The target was the RNase III domain of Ribonuclease 3 from Brucella abortus.

Target sequence: ASILEERTGHRFLNLKRLERALTHSSVQAPARANYERLEFLGDRVLGLTVAEMLFEAFPEASEGELSVRLNALVNAETCAAIADEIGLADLIHTGSDIKSLNDKRLLNVRADVVEALIATIYLDGG

Starting minibinder sequence: GLEEKEKKFKKKFEKNKKEIKKAFKEAKKKKGGRKEAKKMARKYFAKLDEAKSEVEAEYLTEAFLFIILAYIVLTFSPN

A model of the two together, with the target as the first chain:
Amino acid sequence: ASILEERTGHRFLNLKRLERALTHSSVQAPARANYERLEFLGDRVLGLTVAEMLFEAFPEASEGELSVRLNALVNAETCAAIADEIGLADLIHTGSDIKSLNDKRLLNVRADVVEALIATIYLDGG
Amino acid sequence: GLEEKEKKFKKKFEKNKKEIKKAFKEAKKKKGGRKEAKKMARKYFAKLDEAKSEVEAEYLTEAFLFIILAYIVLTFSPN
């Protein structure tokens, strides 16, 4: 937790929630003890944040033009790269069956955890 | 060759990301930090529109999302 706090600048207030954010569904655990519900929320927080910035930065752009830019900026490859930059990949809890996943599925896991982490930061504020 | 050019380009972008991180750490001490993050994001929007290659666009997108992560922390973190 301390390295993640240094890398993000955020002190996590709910450590059980943080643990869920870092846990892939391949871990044998109680239902909903993984990142999936947090990822759902974090996806929307990230999307709203970027959408607001696009809205303000491009006051003459059509809805379609804003949507194209949003989709180009918020994608699995970029989120996975952020996960790697902040050292998140080494902190993700995975189960034994994770090794059957291809590289694209593993990229998606890193991206999903970034979104789940964003949700934990959002919920700590609230 | 091409690998050497890509390596130099990567090094330049890593330096830029380090400077962005430093600026955001300094901005966290001031109430205007969110405004500074939006200003930087606007700069990267303009650079992204002018990107001449897929490699440049990829690095600019990564830098942009790092700015967004910092903004989310500045906006939502209670500490």

Every structure and binding outcome described here was computed rather than measured.

## Mutant 1: F45L

Phe45, on the binder's second helix, touched the target's Met53, Leu54, Ala57, Phe58 and Leu73. Applied to the starting design, F45L was predicted to be highly beneficial for binding, and this mutant became the best design so far.

Leu45 reached only Met53, Leu54 and Phe58 of that patch, but other contacts appeared, including binder Lys38 against target Met53 and binder Asp49 against target Phe58. A smaller hydrophobic side chain may have let the whole helix settle more comfortably.

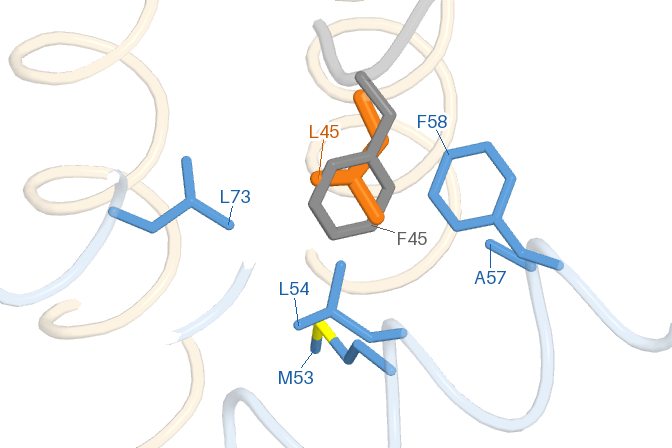
F45L, with the old side chain in gray, the new one in orange, and target Met53, Leu54, Ala57, Phe58 and Leu73 in blue. Only one of the repeated predictions is pictured each time, with dashes for its possible hydrogen bonds; the discussion ignores those that don't recur across predictions.

## Mutant 2: R42I and I68V

Arg42, on the binder's second helix, grazed target Glu56 and Ala57, while Ile68, on the third, rested against target Thr49, Val50 and Met53. For this binder, R42I with I68V was modelled as roughly binding-neutral, and neither edit was kept.

Ile42 made fuller contact with the same two target residues, while the shorter Val68 no longer reached target Thr49. A gain may have offset a loss, or both edits may have mattered little.

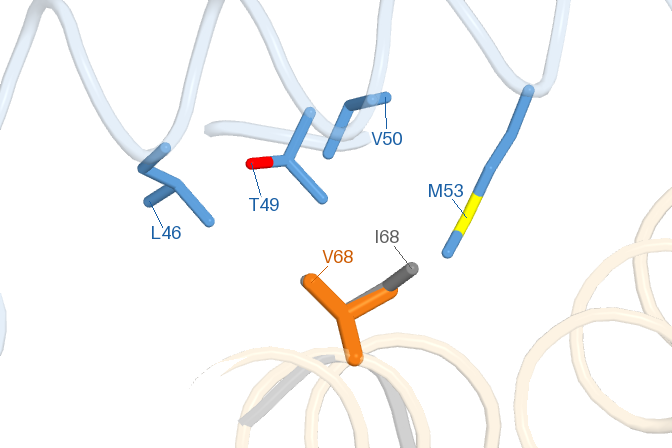
I68V beside target Leu46, Thr49, Val50 and Met53.

## Mutant 3: F13Y and E62R

Phe13, on the binder's first helix, had no consistent contact with the target. Glu62, on its third helix, touched target Ala81 and lay near the negative charge of target Glu85. Relative to the best design so far, the mutant with F13Y and E62R was expected to bind better, and both edits were carried forward.

Arg62 still touched target Ala81, and Tyr13 just brushed target Glu85. Removing the repulsion between two glutamates is a plausible reason for the gain, though the tyrosine's hydroxyl may also have helped. Neither edit was tested alone.

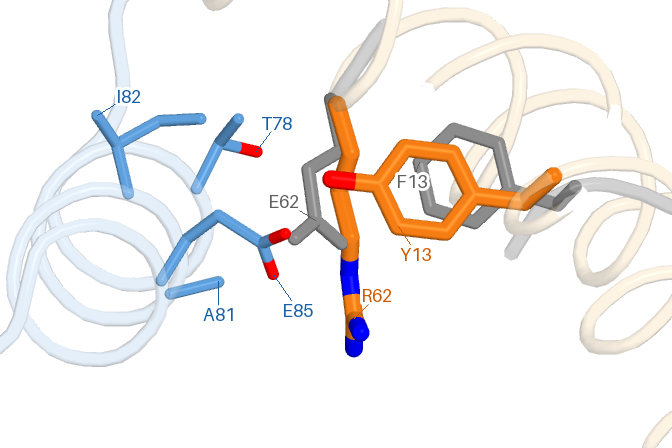
E62R and F13Y with target Thr78, Ala81, Ile82 and Glu85.

## Mutant 4: R62I and F76Y

The binder's Arg62 sat against target Ala81, and its Phe76, at the end of the third helix, lay on target Ile121 and Tyr122. Computed against the best design so far, R62I with F76Y came out negative for binding, and the pair was dropped.

Both new side chains kept those partners, and the binder's first helix even gained contacts, so the contacts alone did not explain the decline. Losing a positive charge near target Glu85 could have been costly, as could bringing a hydroxyl into a hydrophobic patch.

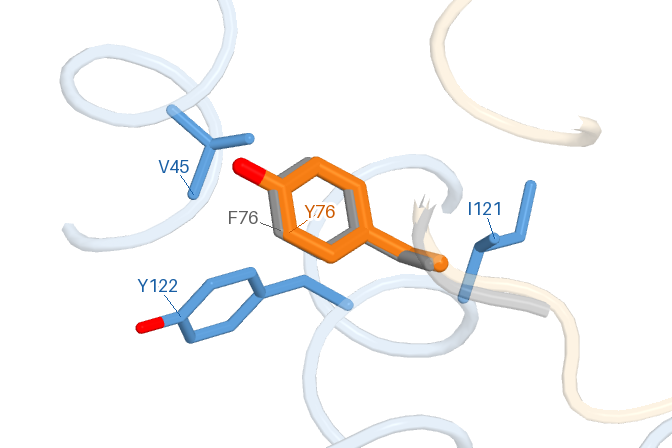
F76Y next to target Val45, Ile121 and Tyr122.

## Mutant 5: Y13F and I68V

Binder Tyr13 lightly touched target Glu85, and binder Ile68 leaned on target Val50 and Met53. Applied together, Y13F and I68V were predicted to be detrimental to binding, so neither was adopted.

Phe13 made fuller contact with target Glu85, and Val68 kept both of the isoleucine's partners. Since I68V had earlier been part of a neutral pair, suspicion fell on the loss of the tyrosine's hydroxyl, which can donate a hydrogen bond to a carboxylate. However, R42I might have masked a cost of the valine in that earlier mutant.

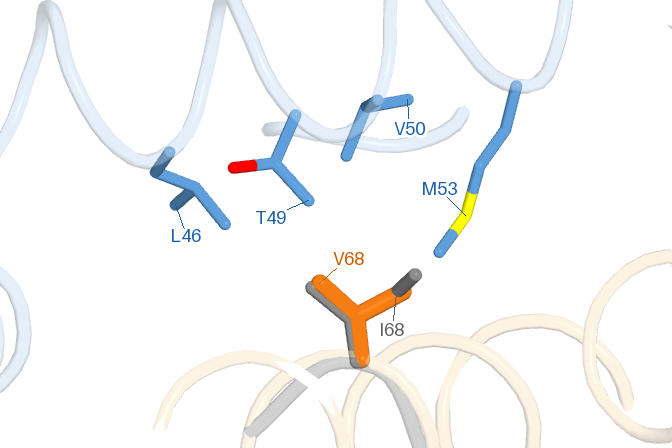
I68V among target Leu46, Thr49, Val50 and Met53.

## Mutant 6: F76I

F76I replaced the binder's aromatic ring against target Ile121 and Tyr122 with a smaller, branched side chain. In the prediction, this edit hindered binding, and Phe76 stayed.

Ile76 touched target Tyr122 but not Ile121. Hydrophobicity alone was apparently not enough here, and the reach and flat shape of phenylalanine probably fitted this surface better.

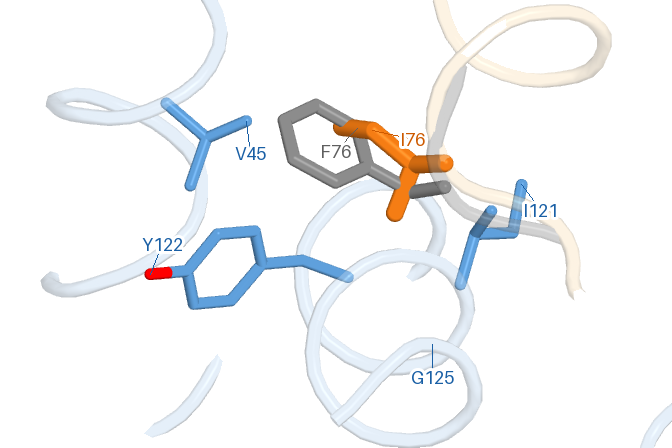
F76I with target Val45, Ile121, Tyr122 and Gly125.

## Mutant 7: P78N

Pro78, in the binder's C-terminal loop, rested on target Asp124. Relative to the best design so far, P78N was expected to bind worse, and it was set aside.

Asn78 found no lasting partner on the target. Proline restricts the backbone as well as offering a small nonpolar surface, so the more flexible, polar asparagine may have left the tail less well seated.

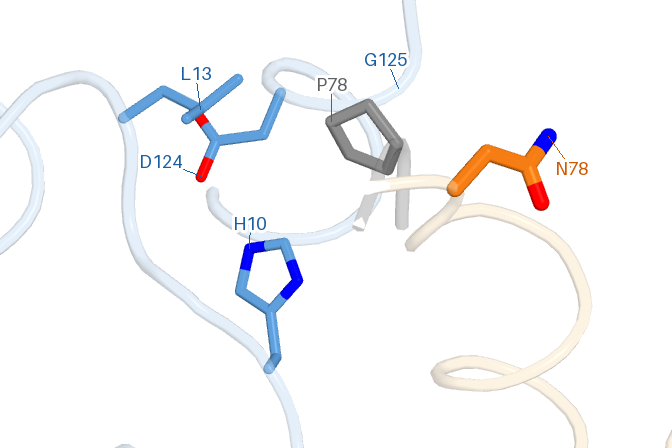
P78N near target His10, Leu13, Asp124 and Gly125.

## Mutant 8: T61W

Thr61, on the binder's third helix, was tucked against target Leu73 and Thr78. The computed outcome of T61W against the best design so far was strongly negative for binding, and the threonine remained.

Despite its size, Trp61 touched only target Leu73 and lost Thr78. The site probably had room for a short side chain but could not comfortably take an indole ring.

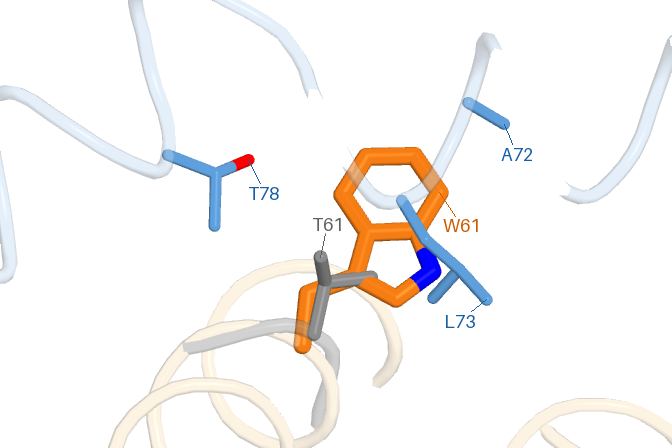
T61W beside target Ala72, Leu73 and Thr78.

## Mutant 9: K17I

Lys17, on the binder's first helix, lay along target Glu85 and formed a salt bridge with it. Applied to this binder, K17I was predicted to benefit binding, and the mutant became the best design so far.

Ile17 kept the contact with target Glu85 without the salt bridge. Further along the helix, binder Lys21, Phe24 and Lys28 gained contacts with target Glu85, Thr8 and Gly9, respectively, although binder Phe76 lost touch with target Ile121. Because Lys21 also paired with the glutamate's charge, Lys17 may have been dispensable, and isoleucine may have seated the helix better.

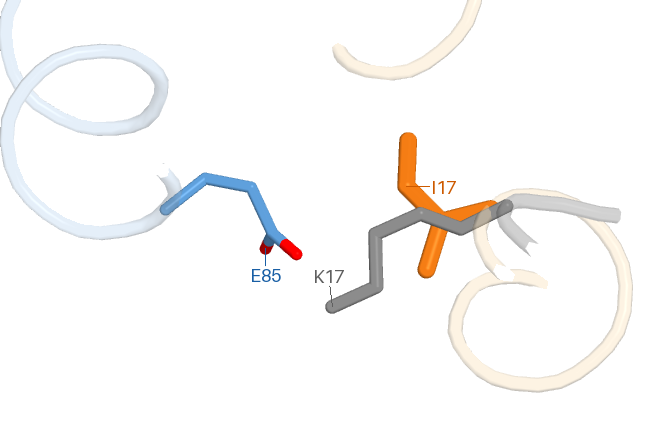
K17I next to target Glu85.

## Mutant 10: I68W and P78Y

Binder Ile68 touched target Val50 and Met53, while binder Pro78 lay against target Asp124 and Gly125. Together, I68W and P78Y greatly hindered modelled binding, and both were discarded.

Trp68 kept the isoleucine's partners and also reached target Thr49, forming a hydrogen bond with it, while Tyr78 shifted to target Leu13. Meanwhile, the binder's first helix lost contacts, including a hydrogen bond from Tyr13 to target Glu85. A bulky ring in the middle of the interface may have tilted the binder, but removing the proline had already proved unfavorable with P78N, so the blame could not be assigned to one edit.

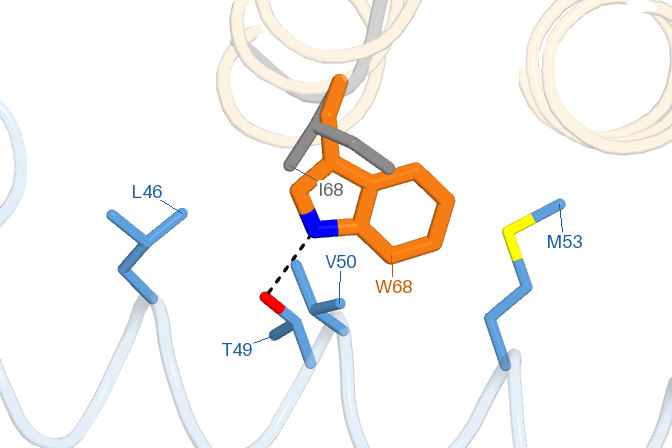
I68W with target Leu46, Thr49, Val50 and Met53.

## Mutant 11: N79Q

The binder's terminal residue, Asn79, touched target Arg11 and hydrogen-bonded to its backbone. Relative to the best design so far, N79Q was expected to bind about the same, and it was not kept.

The longer Gln79 made no stable contact with the target, while binder Leu45 and Phe76 regained target Met53 and Ile121, respectively. A hydrogen bond at the chain's end may have been worth little, or those gains may have covered its loss.

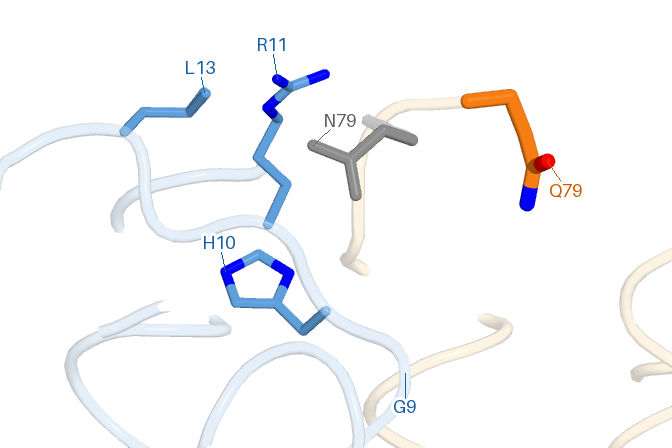
N79Q near target Gly9, His10, Arg11 and Leu13.

## Mutant 12: T61W and N79D

Binder Thr61 sat against target Leu73 and Thr78, and binder Asn79 held the backbone of target Arg11. Computed against the best design so far, T61W with N79D was sharply negative for binding, and neither edit was retained.

Trp61 touched target Ala72 and Leu73 but again lost Thr78, and Asp79 let go of target Arg11. The tryptophan was probably the main cause, since it had produced a large drop alone, whereas N79Q had given up the same terminal contacts harmlessly. An added cost from the aspartate's charge remained possible.

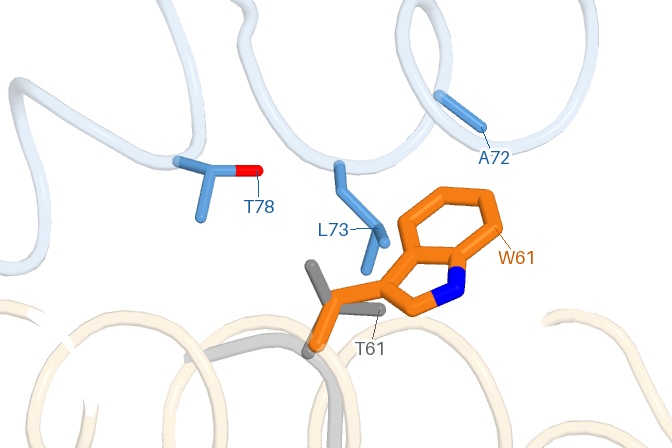
T61W with target Ala72, Leu73 and Thr78.

## Mutant 13: D49Y

Asp49, on the binder's second helix, touched target Phe58 and formed a salt bridge with target Arg69. Applied to this binder, D49Y was predicted to be about neutral for binding, so the aspartate stayed.

Tyr49 lay against both target residues and hydrogen-bonded to the arginine, while the bond between binder Tyr13 and target Glu85 disappeared. The ring's broader surface and new hydrogen bond may have roughly repaid what was lost.

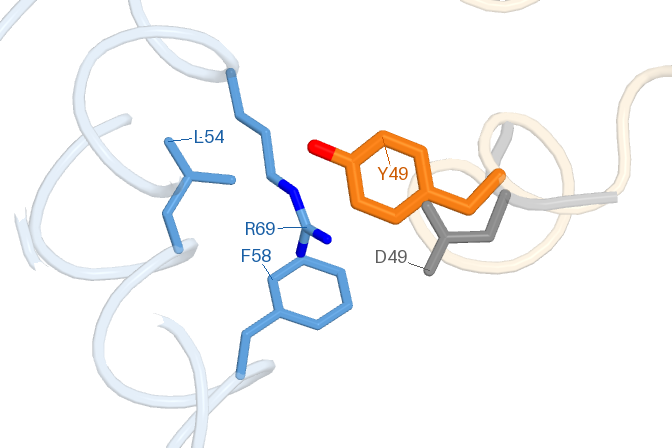
D49Y beside target Leu54, Phe58 and Arg69.

## Mutant 14: R42I

Binder Arg42 rested against target Ala57. On its own, R42I was modelled as essentially binding-neutral, and the best design so far was unchanged.

Ile42 touched both Glu56 and Ala57 on the target, and binder Leu45 and Ile68 picked up contacts too. Together with the earlier neutral pair, this suggested a tolerant position, where arginine's aliphatic stem served about as well as isoleucine.

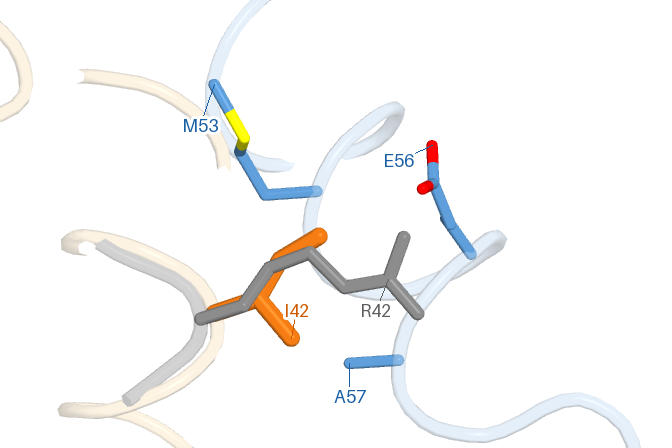
R42I next to target Met53, Glu56 and Ala57.

## The best design and what this target wants

Mutant 9 was the best overall. It carried F13Y, K17I, F45L and E62R, had a confidently modelled interface, and was predicted to bind far better than the starting design.

Final sequence: GLEEKEKKFKKKYEKNIKEIKKAFKEAKKKKGGRKEAKKMARKYLAKLDEAKSEVEAEYLTRAFLFIILAYIVLTFSPN

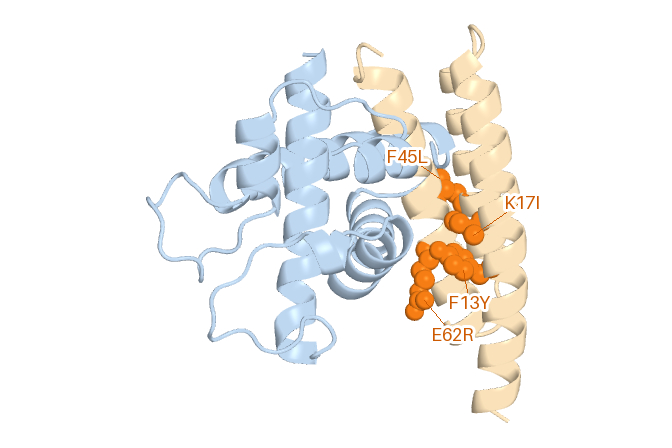
The final complex, with the target in pale blue, the binder in pale orange, and side chains that differ from the start as orange spheres.

The predictions favored a hydrophobic face on the binder's third helix, running through Phe64, Leu65, Ile68, Leu69, Tyr71, Ile72 and Phe76. It covered target residues including Val50, Met53, Leu73, Ile82, Ile86, Ile118 and Tyr122, though most of those binder positions were never varied. Where size was tested, fit seemed to matter more than bulk. The binder did better with leucine than phenylalanine at 45, with threonine than tryptophan at 61, and with phenylalanine than isoleucine at 76. Isoleucine remained the safest choice at 68, where alternatives were tried only in pairs.

Around target Glu85, the predictions favored a binder with a hydrogen-bonding Tyr13 together with Arg62 in place of an acid, plus a nonpolar Ile17 beside the salt bridge from Lys21. In the binder's tail they preferred Pro78, while positions 42, 49 and 79 tolerated isoleucine, tyrosine and glutamine, respectively. They argued most clearly against tryptophan at binder position 61 and against the replacements tried for Phe76 and Pro78, and more tentatively against a large ring at 68 or a negative charge facing target Glu85.